Mutations in a nanobody designed against a Sulfitobacter SnoaL-like domain-containing protein

The target, a SnoaL-like domain-containing protein from Sulfitobacter, is represented by this sequence: MQPEFEKASDVSEYLLNRTGVALMQGDFESFAPCFILPQHIETFEGRCYVTDRETLHQIFRAVRENYRQRGVTRVVRHCVQAEFKSKNRVEALHEARVYRGDDLLQPPYRTFSWLERREEEGWKVAYSLYAITQAEDHINALLSATAPKRGPSPSH

The starting binder, a nanobody (VHH), has this sequence: QVQLQESGGGLVQAGGSLRLSCAASGSVRYPLRMGWYRQAPGKLRELVAAIAIFDLLIYADSVKGRFTISRDNAKNTVYLQMNSLKAEDTAVYYCNADIPERRESYDYWGQGTQVTVSS

A model of the two together, with the target as the first chain:
């Protein structure tokens, strides 16, 4: 049974808490159900098409390794803005800060997410655009399963 | 589907200004992100500036303070005001829009407009 939410920001905070705890604890079994697959994960450098659980797991491990190498001790995230686009769809913006102790390891960054309610599974993340500009290794970890660079392509 | 039309490129002296426009047409929904990338010969394409949903603004460090991105939602048009241009800004500038469709989003790219900054 999934919680019911009146405010779009509560949907965002619910998923931020679940994904954040799971990521920091290395708990992929709790992490994976928070995501709709397939989906795109996007940065301004490129996008990764996350087709299945194995691909998501590769990204999970890459982000955790990035955190380990930088000595990350906590990641603080909060919803900045969110709105229902329908009763089953939320668009949300959150901000994240990555720390080693009290040291901020990169500029705070914002992530736009597309959250979708699935009938029997509840709310899940369906898309994320990470607005990171000054942490190349973090960006590379997010794109680790596929890392195409953005370039000219034909209009469809 | 969506078509992107760039305009405003050209030749300009160092220190000068140009204003790029990108108009989106077709079955356009609110873009998740719209903005500009550039590619110089022999180099990888790089982000210049983008405006995303909730007015999230991103600028490349190399253009901060010199370039300004803005949007006219009524016209589905994004503008890039480029001031204090340098020779290193010479590149083909591509408009890009990431537009949602059902459960997915799709990148659309313009054909590019040449910006050449002479010394």
């Amino acid at each position: 049974m999934q919680p019911e939410f009146e405010k779009a920001s509560d949907v965002s905070e619910y998923l931020l808490n679940r994904t954040g705890v799971a990521l920091m604890q290395g708990d992929f079994e709790s992490f994976a159900p928070c995501f709709i697959l397939p989906q795109h994960i996007e940065t301004f450098e490129g996008r990764c098409y996350v087709t299945d659980r194995e691909t998501l797991h590769q990204i999970f491990r890459a982000v955790r390794e990035n955190y380990r190498q930088r000595g990350v001790t906590r990641v603080v995230r909060h919803c900045v803005q969110a709105e229902f686009k329908s009763k089953n769809r939320v668009e949300a913006l959150h901000e994240a800060r990555v720390y080693r102790g009290d040291d901020l390891l990169q500029p705070p960054y914002r992530t736009f997410s597309w959250l979708e309610r699935r009938e029997e599974e509840g709310w899940k993340v369906a898309y994320s655009l990470y607005a990171i500009t000054q942490a190349e290794d973090h960006i590379n970890a997010l794109l680790s399963a596929t890392a195409p660079k953005r370039g000219p392509s034909p209009s469809h | 589907q969506v078509q992107l039309q760039e305009s405003g490129g050209g030749l300009v002296q160092a220190g000068g200004s140009l204003r790029l426009s990108c108009a989106a047409s077709g079955s356009v929904r609110y873009p998740l992100r719209m903005g500009w990338y550039r590619q110089a010969p022999g180099k990888l394409r790089e982000l210049v500036a983008a405006i995303a949903i909730f007015d999230l603004l991103i600028y490349a460090d190399s253009v901060k303070g010199r370039f300004t991105i803005s949007r006219d939602n009524a016209k589905n048009t994004v503008y890039l005001q480029m001031n204090s241009l340098k020779a290193e800004d010479t590149a083909v500038y591509y408009c890009n829009a990431d537009i949602p469709e059902r459960r997915e989003s799709y990148d659309y790219w313009g054909q590019g407009t040449q910006v050449t900054v002479s010394s």

The site lies mostly on the target's β-strands, where hydrophobic and aromatic residues (Leu93, Phe112, Trp114, Tyr127, Leu129) sit among charged ones (including Glu42, Arg47, Glu91 and Arg110). Target loops add Phe44, Glu45 and the stretch from Ala131 to Gln134. Residues are numbered sequentially along each chain, without an antibody numbering scheme. All structures and binding changes here are computed rather than measured, and reflect how a structure prediction model rates each variant's interface.

Each mutant is built from the best design so far, called the parent, and is compared with it. The first parent is the starting nanobody, which cannot be placed on the target with confidence.

Tyr106His, in the binder's CDR3, is computed to be neutral. The mutation exchanges a phenol for a smaller, more polar imidazole ring. Neither parent nor mutant has a reliable position on the target, so there are no contacts to compare, and Tyr106 stays.

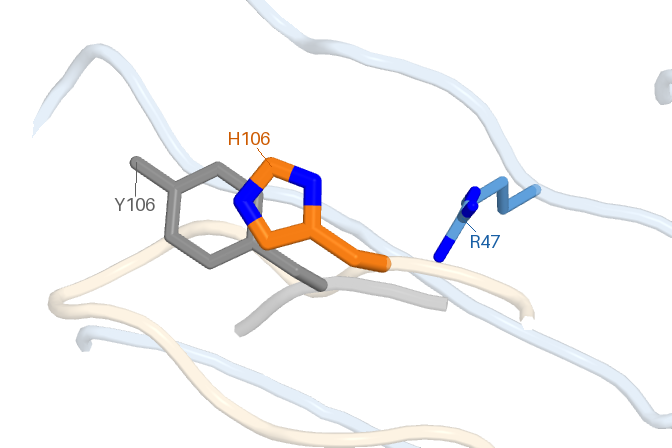
Tyr106His is shown with target Arg47, with the old side chain in gray, the new one in orange and the target in blue. Throughout, dashed lines are the polar contacts of just the one model drawn; the text counts only contacts that most of the models share.

Phe54Tyr, in CDR2, leaves predicted binding about where it was. The mutant can be placed on the target, with Tyr54 lying against target Gln81, Leu93 and Phe112, although the parent offers no dependable contacts for comparison. An aromatic ring plausibly suits this partly hydrophobic patch, while the added hydroxyl brings no evident benefit. The mutation is not kept.

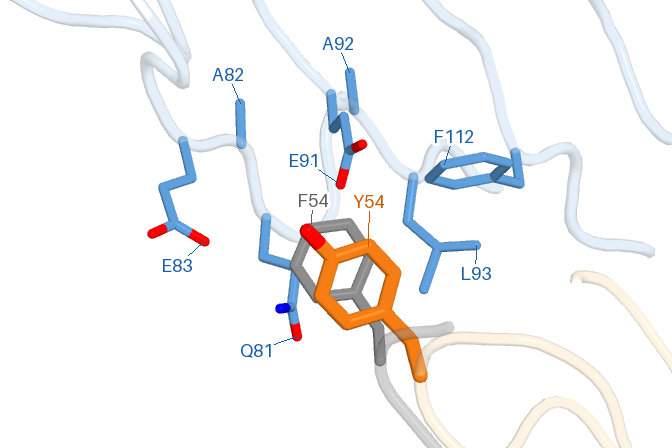
Phe54Tyr is shown with target Gln81, Ala82, Glu83, Glu91, Ala92, Leu93 and Phe112.

At the same position, Phe54Gln is computed to be unfavorable. The binding geometry is uncertain both before and after, so no particular lost contact can be blamed. Since tyrosine is tolerated and the flexible, polar glutamine is not, a reasonable inference is that position 54 benefits from a broad aromatic surface. The parent retains Phe54.

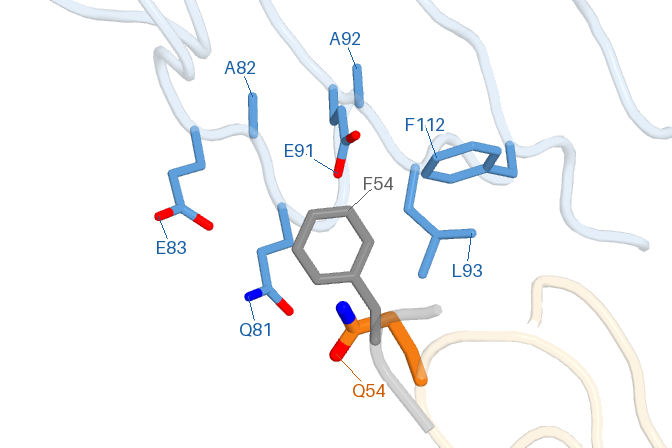
Phe54Gln is shown with target Gln81 to Glu83, Glu91 to Leu93, and Phe112.

For Tyr106Gln, in CDR3, the computed effect is negligible, and the parent is unchanged. The nanobody again lacks a well-defined orientation. With histidine and glutamine both performing about as well as tyrosine, this side chain does not appear to be what limits the starting design.

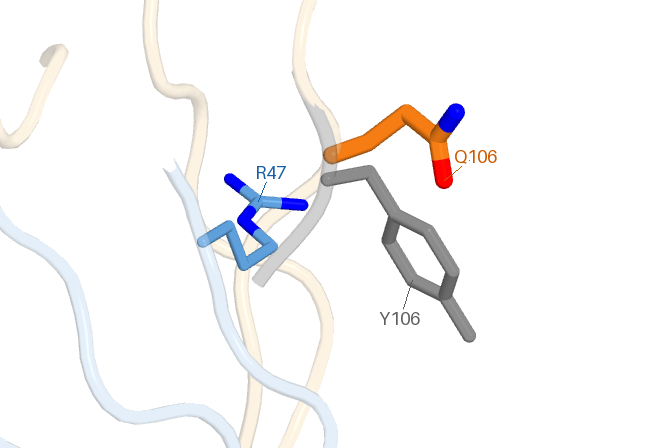
Tyr106Gln is shown with target Arg47.

Ile53Trp, in CDR2, is computed to be unfavorable and is discarded. It puts a large, rigid indole in place of a compact branched side chain next to binder Phe54. The extra bulk may be hard to accommodate, but neither complex is modelled reliably enough for contacts to support that idea.

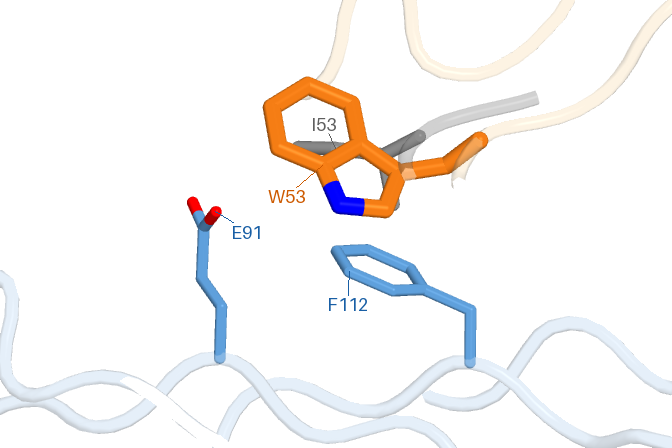
Ile53Trp is shown with target Glu91 and Phe112.

Arg102Leu, in CDR3, is computed to be strongly favorable, and this mutant becomes the parent. The nanobody now takes up a defined position on the target, yet Leu102 itself makes no consistent contact with it, so direct packing does not explain the gain. Removing a positive charge, or altering the conformations that CDR3 prefers, may help the rest of the binding surface settle onto the site.

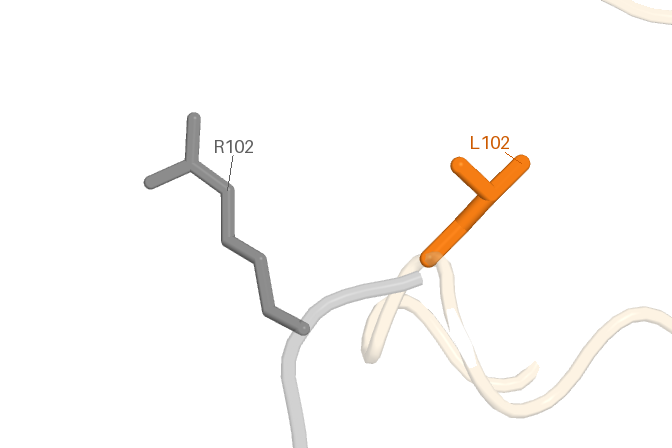
Arg102Leu is shown with the old binder superposed on the new pose and no target residue near enough to draw.

In CDR1, Leu32Arg is computed to make little difference to the new parent. Leu32 rests against target Phe112 and Tyr127, whereas Arg32 keeps only Tyr127. Elsewhere, binder Tyr37 loses its packing with target Phe44, binder Pro100 loses target Trp114, and binder Arg33 comes near the like-charged target Arg47. These changes look costly and do not account for the even result, though the aliphatic stem of arginine may partly stand in for leucine. Leu32 is retained.

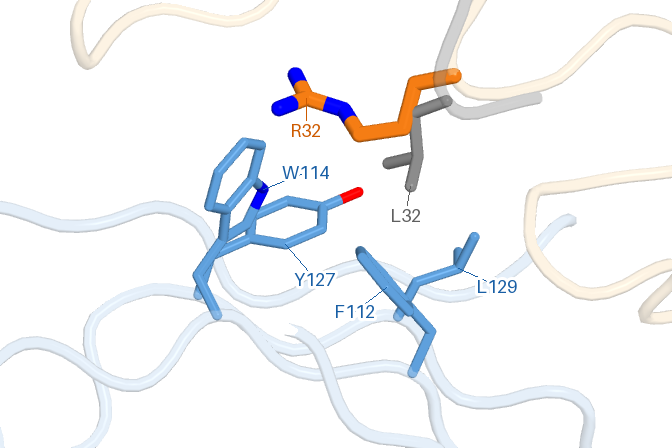
Leu32Arg is shown with target Phe112, Trp114, Tyr127 and Leu129.

A large favorable change is computed for Asp98Gly, in CDR3. In the parent, Asp98 forms a hydrogen bond with target Tyr127 but also holds its carboxylate close to that of target Glu42. Gly98 has no persistent contact with the target, and binder Arg33 now lies near target Arg47. Relief of the repulsion between the two acids probably outweighs both the lost hydrogen bond and the new proximity of positive charges, although the backbone freedom of glycine could also contribute. The parent now carries Arg102Leu+Asp98Gly.

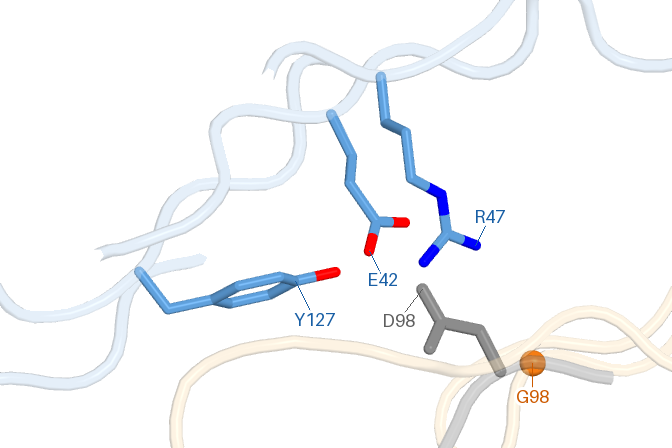
Asp98Gly is shown with target Glu42, Arg47 and Tyr127.

Ile58Thr, in CDR2, is computed to be unfavorable and is not carried forward. Ile58 spans two target loops, touching Phe44 on one and Ala131 and Thr133 on the other, while Thr58 reaches only Phe44. Binder Ala52 gains a contact with target Phe44, and binder Phe54 loses one with target Glu83. Threonine preserves the β-branch of isoleucine but is shorter, which suggests that this position needs enough length to bridge the loops.

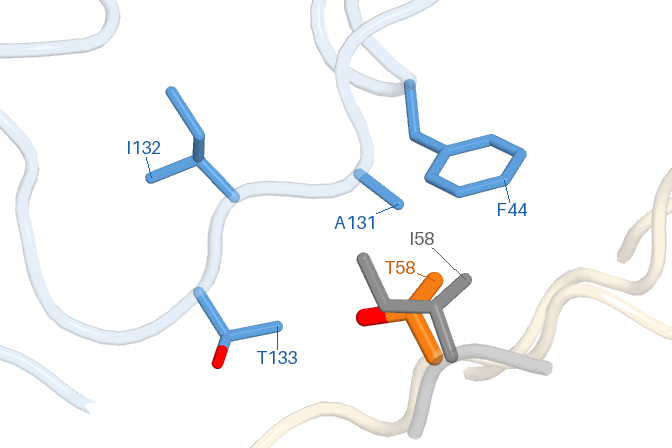
Ile58Thr is shown with target Phe44, Ala131, Ile132 and Thr133.

The CDR3 mutation Arg103Tyr is computed to be neither favorable nor unfavorable. Arg103 lies against target Ile36 and Ala126, shares a main-chain hydrogen bond with target His40, and forms a salt bridge with target Glu116 while sitting near the positive target Arg118. Tyr103 replaces all of this with a hydrogen bond to Arg118, and binder Tyr94 picks up a contact with target Pro154. Turning a repulsion into a hydrogen bond may offset the losses, or these contacts may simply contribute little. Arg103 stays.

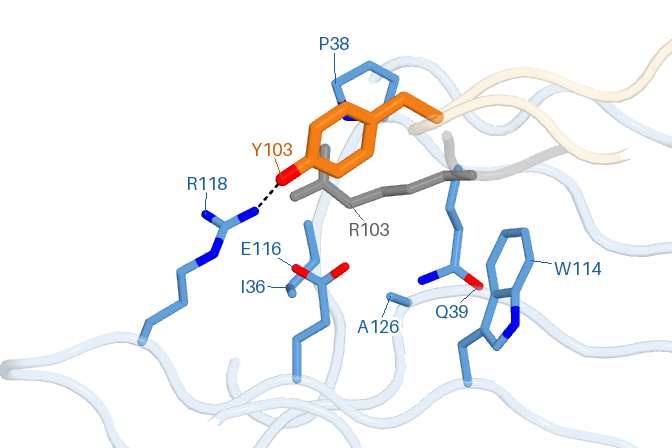
Arg103Tyr is shown with target Ile36, Pro38, Gln39, Trp114, Glu116, Arg118 and Ala126.

Tyr59Ser, in CDR2, has no appreciable computed effect and is not adopted. Tyrosine and serine both only graze target Thr133, so removing the ring probably sacrifices little packing. A backbone hydrogen bond gained between binder Arg103 and target His40 brings no net advantage.

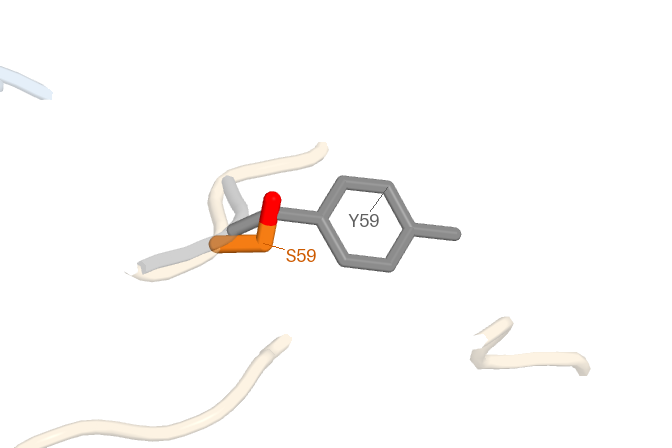
Tyr59Ser is shown with no target residue close enough to be drawn.

Leu56Phe, also in CDR2, is computed to be strongly unfavorable. Phe56 touches the same target residues as Leu56, namely Leu93, Arg110 and Ala131, but nearby binder Ile58 loses its contact with target Thr133. That loss alone hardly explains so large a penalty. The larger, flat ring may fit poorly in a space suited to leucine and push the neighboring part of CDR2 away from the target. The parent keeps Leu56.

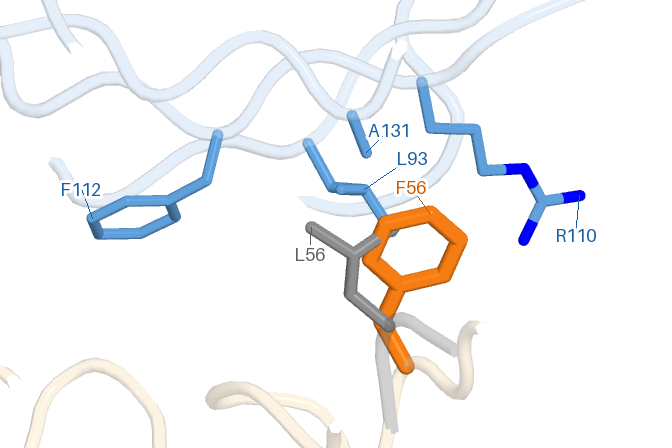
Leu56Phe is shown with target Leu93, Arg110, Phe112 and Ala131.

With Leu56Tyr, the computed change is again highly unfavorable, and the mutant is set aside. Tyr56 keeps target Arg110 and reaches Phe112 but gives up Leu93 and Ala131. Binder Phe54 gains a contact with target Ala82, while binder Asp61 loses one with target Gln134. Both aromatic replacements fare badly despite their different contacts, so the size and shape of the ring are a likelier cause than the hydroxyl.

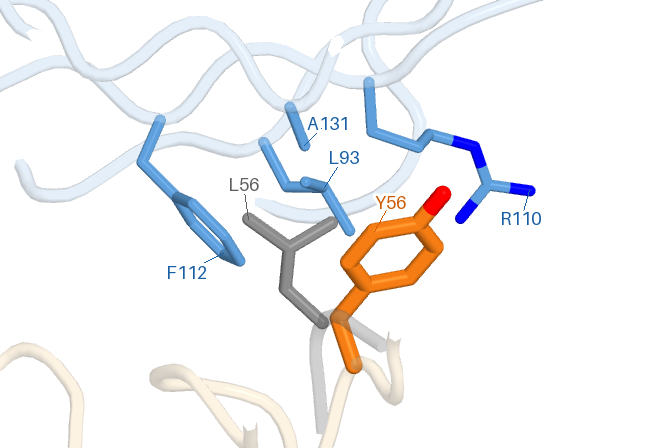
Leu56Tyr is shown with target Leu93, Arg110, Phe112 and Ala131.

Arg33Phe, in CDR1, is computed to be unfavorable. Arg33 forms a salt bridge with target Glu42 and lies against target Phe44 and Leu129, although its charge is close to target Arg47 and Arg150. Phe33 preserves the packing and touches Glu42, but cannot pair with its charge. Binder Ser105 also gains a contact with target His40. The salt bridge appears to be worth more than relief from the neighboring positive charges, and Arg33 is retained.

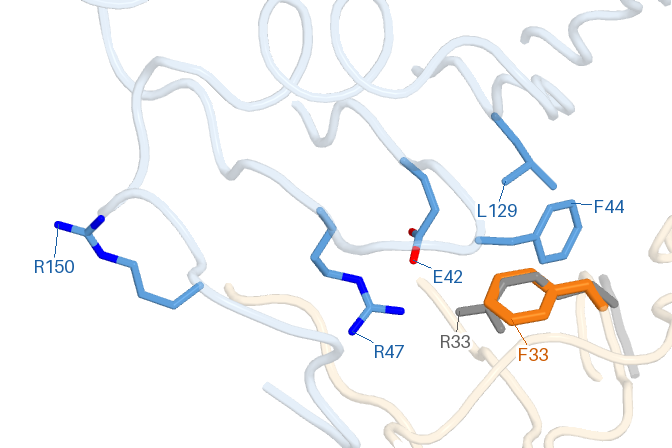
Arg33Phe is shown with target Glu42, Phe44, Arg47, Leu129 and Arg150.

Ile58Gln, in CDR2, is computed to be favorable and is carried forward. Gln58 keeps the contacts that isoleucine makes with target Phe44, Ala131 and Thr133, and adds a hydrogen bond to the backbone of target Ile132. Binder Ala52 and Leu56 now also touch target Phe44, and binder Leu47 meets target Glu45, although binder Asp61 loses target Gln134. Taken with Ile58Thr, this suggests that a polar residue helps here when it is long enough to preserve the packing and reach the target backbone.

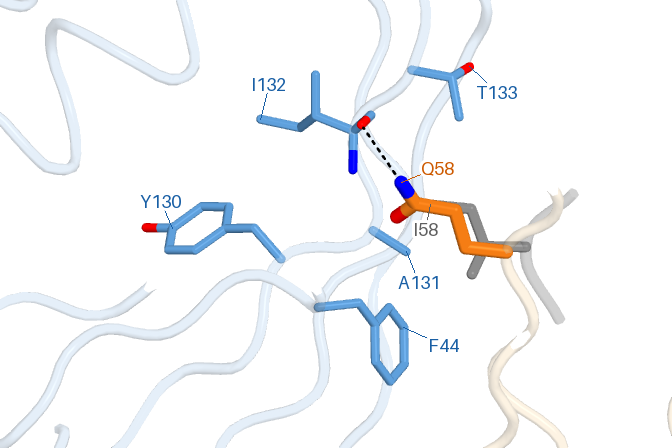
Ile58Gln is shown with target Phe44, Tyr130, Ala131, Ile132 and Thr133.

The best design overall is Ile58Gln+Asp98Gly+Arg102Leu. Its binding is computed to be far more favorable than that of the starting nanobody, and its interface is predicted with confidence.

Its sequence is: QVQLQESGGGLVQAGGSLRLSCAASGSVRYPLRMGWYRQAPGKLRELVAAIAIFDLLQYADSVKGRFTISRDNAKNTVYLQMNSLKAEDTAVYYCNAGIPELRESYDYWGQGTQVTVSS

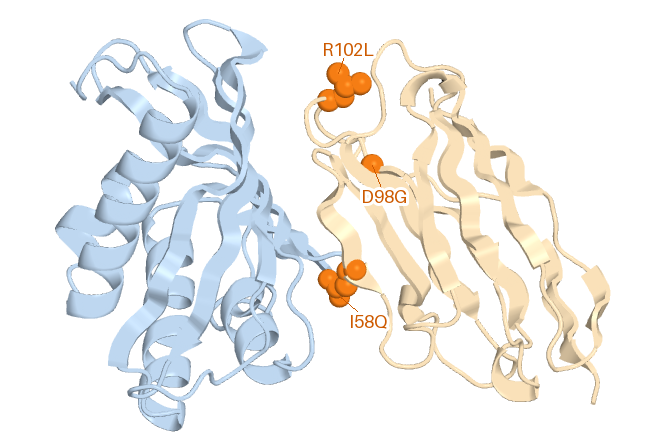
The whole final complex is shown with the target in pale blue, the binder in pale orange and the side chains that differ from the start as orange spheres.

The predictions favor a binder that covers this target's exposed hydrophobic residues with closely fitting side chains. Target Phe44 is a focal point, surrounded by binder Arg33, Ala50, Ala52, Leu56 and Gln58 and by the framework residues Tyr37 and Leu47, with Tyr37 also hydrogen bonding to its backbone. Binder Leu32, Ile53 and Phe54 cover target Phe112, and binder Pro100 lies against target Trp114 and Tyr127. Among the residues tried, the preference is for an aromatic ring at binder position 54, isoleucine over tryptophan at 53 and, most sharply, leucine over an aromatic ring at 56.

The favored polar residues have specific partners: arginine at binder position 33 pairs with target Glu42, and glutamine at 58 reaches the backbone of target Ile132. Binder Asp107 also forms a modelled salt bridge with target Arg47, though no mutant tests it. In CDR3, the predictions favor glycine at 98 and leucine at 102, even though neither contacts the target steadily. They argue against an acid at 98 beside target Glu42, arginine at 102, a side chain too short to span the target loops at 58, and added aromatic bulk at 53 or 56.